The target is the regulatory protein ArsR from Terriglobia, possibly a single domain of it. The site comprises a strand near its N-terminus, adjacent helices and a further stretch of strands. The binder is a nanobody, numbered sequentially along its chain rather than by an antibody scheme. All structures and outcomes here are computed predictions, not measurements.

Target sequence: MDGPLQLDDRSFHLIAKALSDPNRFCILQKIGSAKETFACSNLREGMSISAPTLSHHIKELENAGLIRIERVGKFINLELQRDVWNAYLKQLSEI

Starting nanobody: QVQLVESGGGLVQPGGSLRLSCAASGFTISDYYMGWYRQAPGKQRELVARFLPGSVKLYADSVKGRFTISGDNAKNTVYLQMNSLKPEDTAVYYCNAHRPFRGRRSGVYDYWGQGTQVTVSS

Folding the sequences together gives this model.
């Protein structure tokens, strides 16, 4: 088990930028609600966005370190990176 | 085939600096989550610093502002710059390459170096 973790300033601001888009935050909520991994094919359920738009948002979340992407055969699974998320929350709480 | 070789450890006085290197072969460091861990006598191995996608960096609270992880893709090498060293930083430091989770059939997810000793003592 890793101890308390911190993001450097650049990483913190990358995350803040990624979270500013309402659709990206909604996507992150869906991914984070899963107990283990989340099937990428389920993301557009209940969202009014195109597949290219979704792909762009997934890339932005990955670039911010908020999610990891897993390929299982022809399926793509997504997982919230909890250590990154928790570090971000902790740093916000210390303001 | 995969190999991680740490270097740069040694004995240093409190307040001193060291730069650890981890030369990687058998894979490209930009394809992996690269990190540094350490293990002090009688303690569990702990994460010191990690690279994630997008150049996101995580650090243990205990090294905040003192240590910097970096990489040189041309040399396929990861570094840990350690400044303002304290006796509490004494440990064996290990380089780690973590393969992003790519399905249940994947083989080894983690590769480890043999470690390099850092001793901070007057």
């Amino acid at each position: 088990m890793d101890g308390p973790l911190q993001l450097d300033d650049r990483s913190f601001h990358l995350i803040a930028k990624a979270l500013s888009d309402p659709n990206r935050f909604c996507i992150l909520q869906k991914i984070g609600s899963a107990k283990e991994t989340f099937a990428c094919s389920n993301l557009r359920e209940g969202m009014s966005i195109s597949a290219p738009t979704l792909s762009h948002h997934i890339k932005e979340l990955e670039n911010a370190g908020l999610i990891r992407i897993e390929r299982v055969g022809k399926f793509i699974n997504l997982e919230l990176q909890r250590d990154v998320w928790n570090a971000y929350l902790k740093q916000l709480s210390e303001i | 085939q995969v190999q991680l070789v740490e270097s740069g450890g040694g004995l240093v006085q409190p307040g001193g600096s060291l730069r650890l290197s981890c030369a990687a072969s058998g894979f490209t460091i930009s394809d992996y989550y690269m990190g540094w861990y350490r293990q002090a006598p009688g303690k569990q191995r702990e994460l010191v610093a990690r690279f994630l996608p997008g150049s996101v960096k995580l650090y243990a609270d205990s090294v905040k502002g003192r240590f910097t992880i970096s990489g040189d893709n041309a040399k396929n090498t990861v570094y840990l710059q350690m400044n303002s060293l304290k006796p509490e930083d004494t440990a064996v430091y290990y380089c780690n390459a973590h393969r992003p989770f790519r399905g249940r059939r994947s083989g080894v997810y983690d590769y480890w170096g043999q470690g390099t000793q850092v001793t901070v003592s007057s």

Each step makes substitutions in the parent, the best nanobody so far, and is compared with it.

## Step 1: Arg50→Phe + Tyr59→Ile

In CDR2, Arg50 forms a salt bridge with target Asp83, while Tyr59 pairs backbone to backbone with target Gln6 and rests against Asp8. On a first computed look, the pair seems to hurt binding. The variant has no reliable pose, so its contacts are unknown, but phenylalanine cannot replace the charge that complements Asp83.

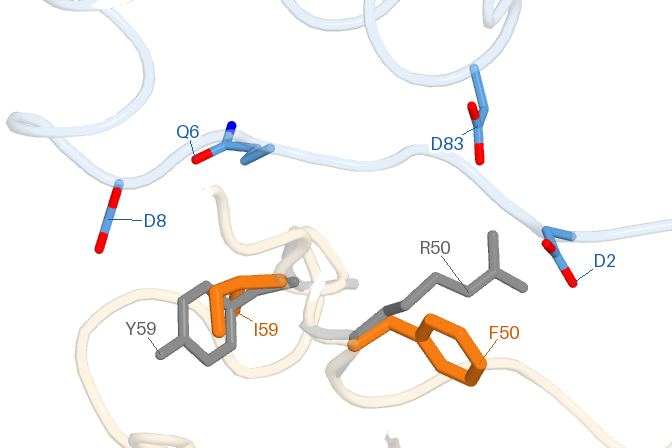
Tyr59→Ile + Arg50→Phe laid onto the parent's pose near target Gln6, Asp8 and Asp83, with old side chains gray, new ones orange and target residues blue. Only one of the repeated predictions is pictured each time, with dashes for its possible hydrogen bonds; some don't hold up in repeat predictions, and the text doesn't count them.

## Step 2: Val56→Thr + Phe101→Tyr

Val56 in CDR2 lies against target Ser11 and Ala64, and Phe101 in CDR3 against target Glu70. These substitutions are predicted to disfavor binding. The pose is uncertain. Each adds a hydroxyl, which may be costly to bury without a partner.

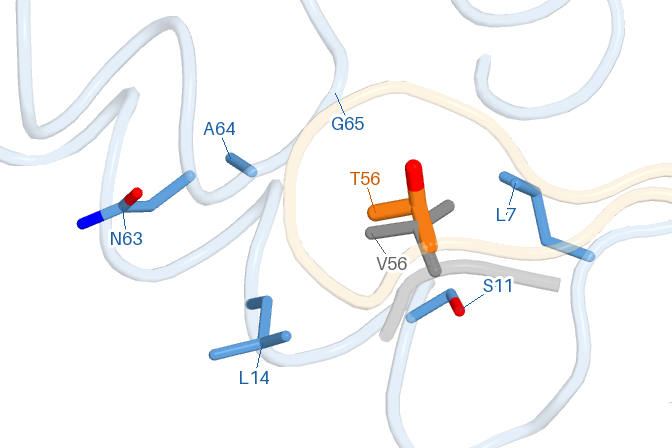
Val56→Thr near target Ser11, Leu14 and Ala64.

## Step 3: Ser55→Phe + Tyr59→Leu

Ser55 in CDR2 only grazes target Arg10 and Ser11, while Tyr59 adjoins target Gln6 and Asp8. The model estimates that the pair diminishes binding. No dependable pose emerges. Phenylalanine may crowd the loop, or leucine may cover Asp8 less well than a ring does.

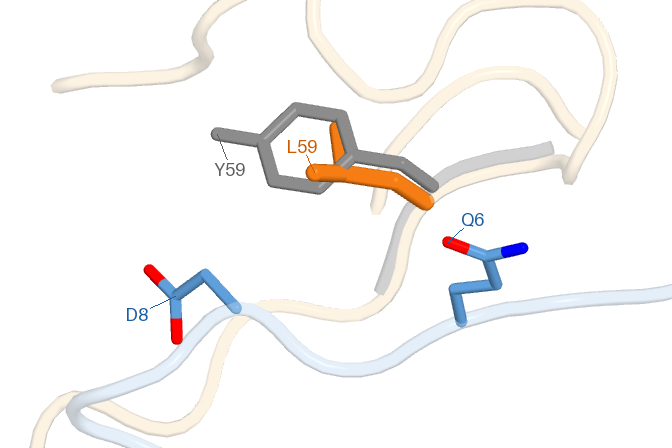
Tyr59→Leu near target Gln6 and Asp8.

## Step 4: Tyr33→Gln + Lys57→Tyr

Tyr33 in CDR1 brushes target Arg68 and Gln81. Lys57 in CDR2 pairs with the backbone of target Asp8, lies against that residue and makes a backbone hydrogen bond to Ser11. With these substitutions, predicted binding comes out weaker than for the parent. The variant cannot be placed reliably. Losing a positive charge beside Asp8 may contribute.

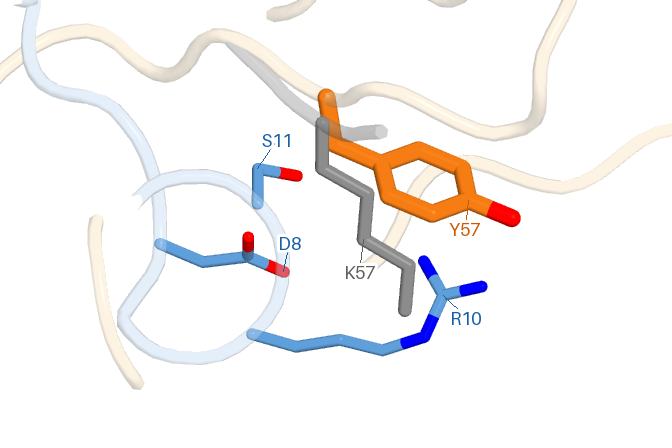
Lys57→Tyr near target Asp8, Arg10 and Ser11.

## Step 5: Arg50→Tyr + Arg102→Tyr

Arg50 pairs with target Asp83, and Arg102 in CDR3 lightly touches target Glu70. The calculation suggests that the two tyrosines hurt binding. The pose is unresolved, but both substitutions remove positive charge near acidic residues, a plausible cost.

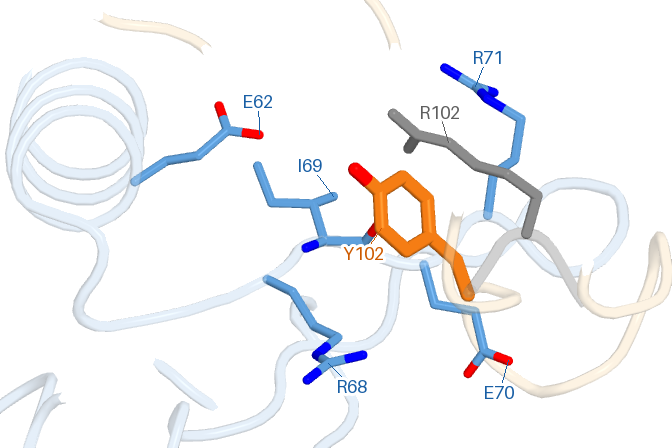
Arg102→Tyr laid onto the parent's pose near target Arg68, Ile69 and Glu70.

## Step 6: Gly54→Ile + Lys57→Ile

Gly54 in CDR2 makes a backbone hydrogen bond to target Arg10, and Lys57 engages target Asp8 and Ser11. This pair is computed to disfavor binding. No trustworthy pose results. Glycine permits backbone angles that isoleucine resists, so the loop may distort, and the charge beside Asp8 is again removed.

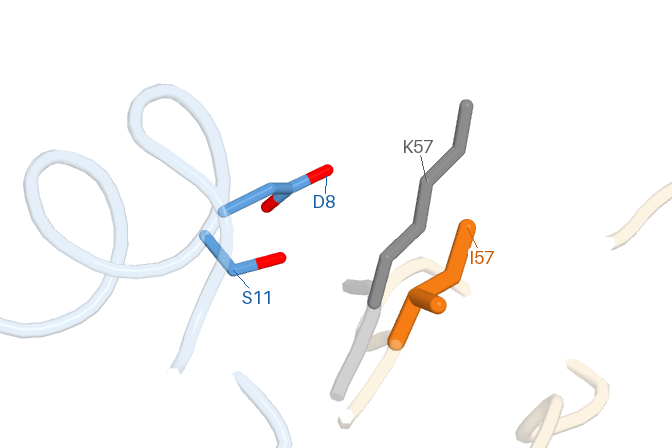
Lys57→Ile near target Asp8 and Ser11.

## Step 7: Pro53→Tyr + Tyr59→Thr

Pro53 in CDR2 skims target Glu62, Asn63 and Gly65, while Tyr59 meets target Gln6 and Asp8. By the model's estimate, the substitutions diminish binding. Placement is uncertain. Proline may hold the loop in shape. Isoleucine, leucine and threonine at 59 can all make backbone bonds, so any cost there may come from losing the ring.

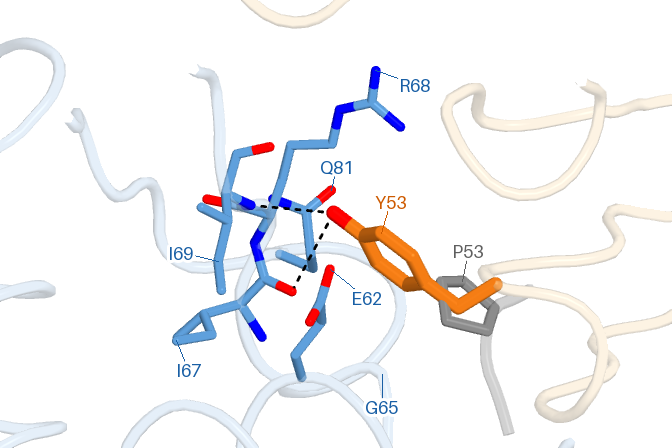
Pro53→Tyr near target Glu62, Gly65 and Arg68.

## Step 8: Ser55→Asp + Leu58→Asp

Ser55 sits at the fringe of target Arg10 and Ser11, and Leu58 in CDR2 nestles against target Leu5 and Leu7. With both aspartates, binding is predicted to be weaker than for the parent. The pose is unreliable. A carboxylate against two leucines would probably shed water without gaining a partner.

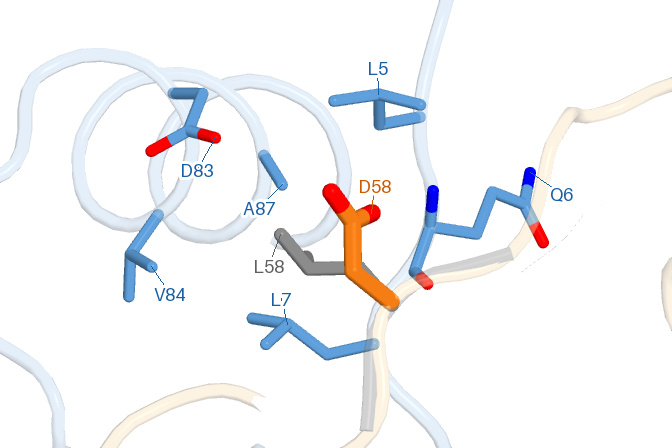
Leu58→Asp laid onto the parent's pose near target Leu5, Leu7 and Asp83.

## Step 9: Ser55→Pro + Val56→Asp

Ser55 makes glancing contact with target Arg10 and Ser11, and Val56 rests on target Ser11 and Ala64. In the prediction, this combination seems to hurt binding. No clear pose emerges. Proline removes a backbone NH, and aspartate, like threonine, brings polarity to a spot that may prefer hydrocarbon.

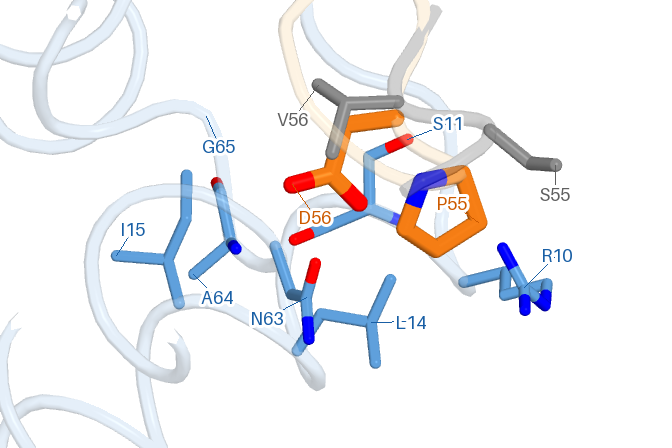
Val56→Asp + Ser55→Pro laid onto the parent's pose near target Arg10, Ser11, Leu14 and Ala64.

## Step 10: Gly54→Tyr + Leu58→Phe

The Gly54 backbone bonds to target Arg10, and Leu58 contacts target Leu5 and Leu7. The two aromatic substitutions are expected to disfavor binding. The variant's position is uncertain. Phenylalanine stays nonpolar but may fit poorly, or position 54 may need glycine's flexibility. The starting design remains the parent.

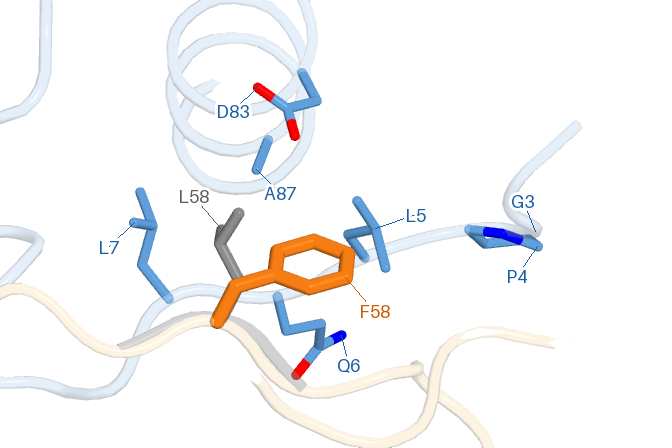
Leu58→Phe laid onto the parent's pose near target Leu5, Leu7 and Ala87.

## Step 11: Val56→Ile + Phe101→Leu

Val56 contacts target Ser11 and Ala64, and Phe101 leans on target Glu70. The model estimates that this pair boosts binding, and the variant becomes the parent.

Ile56 keeps valine's contacts and also reaches target Leu14, whereas Leu101 only brushes target Arg68 and Ile69. Elsewhere in CDR3, Arg99 gains a salt bridge with target Glu79, and Pro100 a backbone hydrogen bond to Arg68. The extra carbon at 56 may fill nonpolar space, and the smaller residue at 101 may let the loop settle differently. Neither effect is isolated.

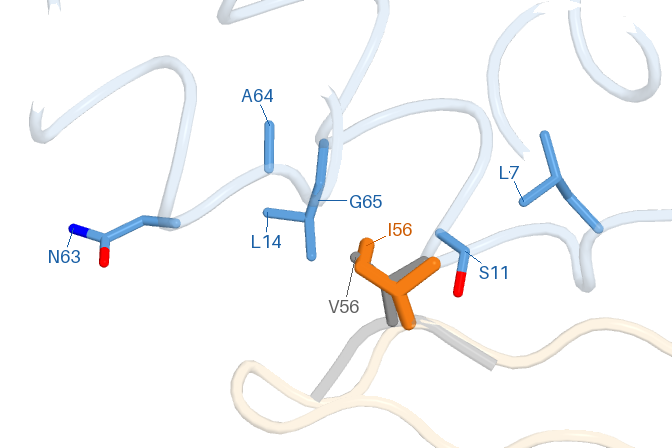
Val56→Ile near target Ser11, Leu14 and Ala64.

## Step 12: Ile56→Leu + Gly103→Leu

Ile56 lies against target Ser11, Leu14 and Ala64, while Gly103 in CDR3 skirts target Arg68 through Arg71. With the two leucines, computed binding comes out far weaker than for the parent. No reliable pose results. Position 56 may need a side chain both nonpolar and β-branched, as valine and isoleucine are, or CDR3 may not tolerate bulk at 103.

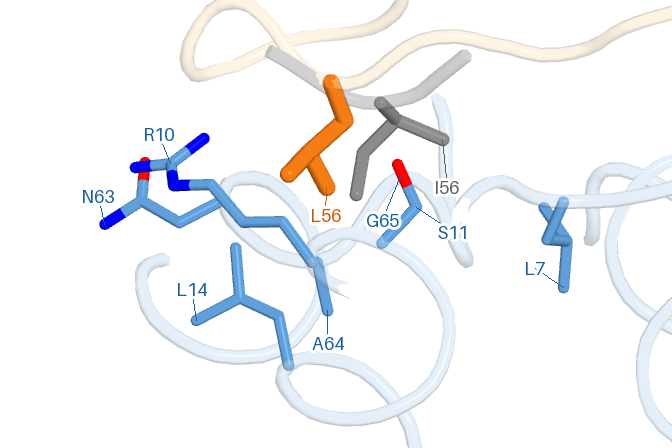
Ile56→Leu near target Ser11, Leu14 and Ala64.

## Step 13: Ser55→Thr + Gly103→Lys

Ser55 now makes a backbone hydrogen bond to target Arg10, and Gly103 lightly touches target Arg68 through Arg71. The pair appears to hurt predicted binding. The pose is undetermined. Threonine, like the other replacements at 55, is larger than serine and may disturb the loop, while lysine, like leucine, removes glycine's freedom at 103.

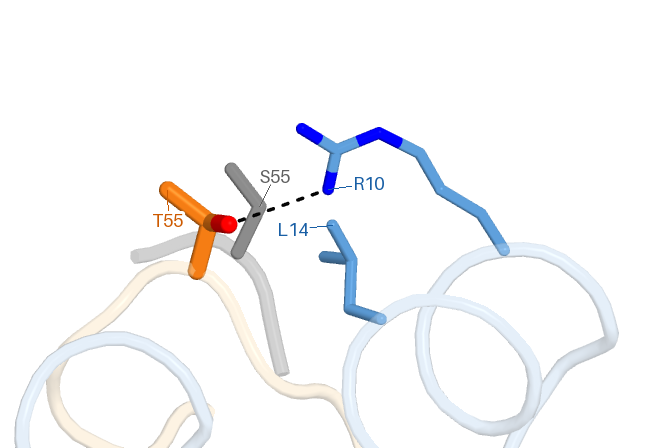
Ser55→Thr near target Arg10 and Leu14.

## Step 14: Leu101→Lys + Arg104→Trp

Leu101 grazes target Arg68 and Ile69, and Arg104 in CDR3 grazes target Arg68, Glu70 and Arg71. These substitutions are predicted to disfavor binding strongly. The variant cannot be placed with confidence, and such light contacts do not explain so large a loss. Lysine near Arg68, or the missing charge near Glu70, may contribute.

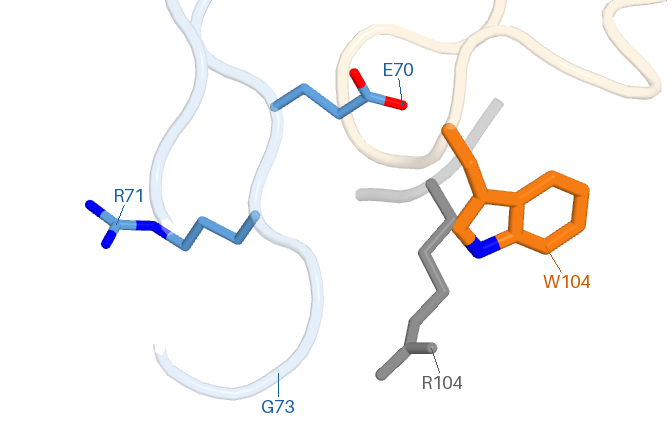
Arg104→Trp near target Glu70, Arg71 and Gly73.

## Step 15: Tyr33→Asn + Arg102→Lys

Tyr33 now rests against target Arg68 and Gln81 and hydrogen-bonds to the latter, while Arg102 just reaches target Ile69. The model estimates that the pair boosts binding, and both substitutions are carried forward.

Asn33 retains a hydrogen bond to Gln81, and Lys102 lies against target Glu79. Binder Leu58, Pro100 and Leu101 gain packing with target Val84, Arg68 and Glu70, respectively. Binder Arg99 loses its salt bridge with Glu79, and framework Asp61 loses its backbone bond to target Pro4 and its salt bridge with Lys90. Lysine preserves the positive charge that tyrosine removed in step 5, and the smaller Asn33 may leave room for CDR3. Glutamine at 33 is also smaller than tyrosine, but its poorer outcome in step 4 may reflect the accompanying Lys57→Tyr.

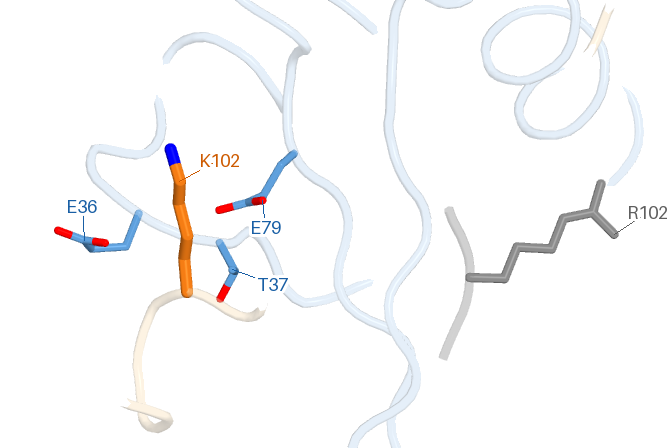
Arg102→Lys, with the old binder laid onto the new pose, near target Glu36, Thr37 and Glu79.

## Step 16: His98→Glu + Pro100→Gly

In CDR3, His98 has no persistent target contact, and Pro100 lies against target Arg68. With these substitutions, predicted binding comes out stronger than for the parent, and both are kept.

Glu98 forms a salt bridge with Arg68, and Gly100 makes a backbone hydrogen bond to it. Leu101 gains packing against target Thr37 and Asn77, and Gly103 a backbone hydrogen bond to target Glu79. Framework Lys64 loses a hydrogen bond to the backbone of target Leu7. Charge pairing and a more pliable loop plausibly act together.

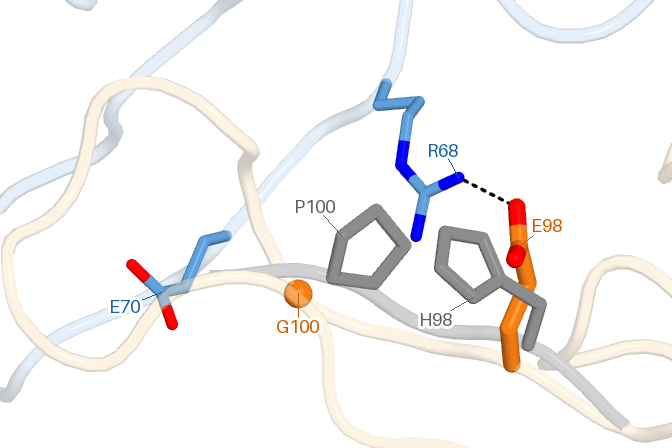
Pro100→Gly + His98→Glu near target Arg68 and Glu70.

## What the predictions favor

The best design is that of step 16, carrying Tyr33→Asn, Val56→Ile, His98→Glu, Pro100→Gly, Phe101→Leu and Arg102→Lys. It is predicted to bind far better than the start, with moderate confidence in the modelled interface.

Final nanobody: QVQLVESGGGLVQPGGSLRLSCAASGFTISDYNMGWYRQAPGKQRELVARFLPGSIKLYADSVKGRFTISGDNAKNTVYLQMNSLKPEDTAVYYCNAERGLKGRRSGVYDYWGQGTQVTVSS

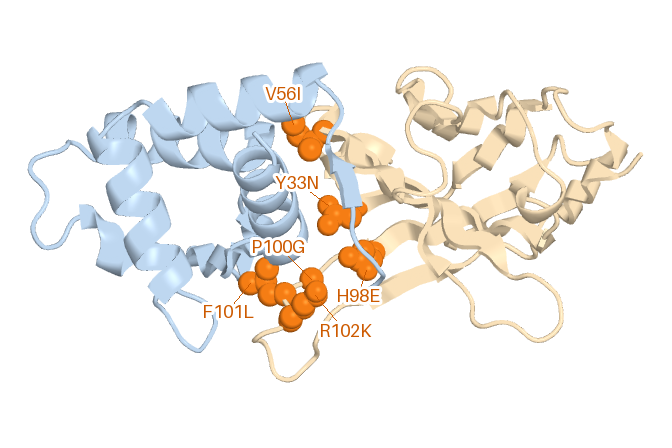
The final complex, with the target pale blue, the binder pale orange and side chains that differ from the start as orange spheres.

Because substitutions came in pairs, preferences at single positions are inferences. The predictions favor a largely preserved CDR2, with Lys57 and Tyr59 pairing with the backbone of target Asp8 and Gln6, and small Gly54 and Ser55 beside target Arg10. Nonpolar Ile56 suits target Leu14 and Ala64, Leu58 suits target Leu5 and Leu7, and positive Arg50 complements target Asp83. Framework Leu47, Asp61 and Lys64 add contacts along the target's N-terminal segment.

In CDR3, they favor an acid at 98 for target Arg68, glycines at 100 and 103, and leucine at 101 against target Thr37, Glu70 and Asn77. Positive residues at 102 and 104 suit target Glu79 and Glu70, and Asn33 in CDR1 supplies a polar partner for target Gln81.

The predictions argue against larger residues at 53–55 or 103, polar residues or leucine at 56, aspartate or phenylalanine at 58, and tyrosine or lysine at 101. They also discourage removing the Tyr59 ring or the positive charge at 50, 57, 102 or 104.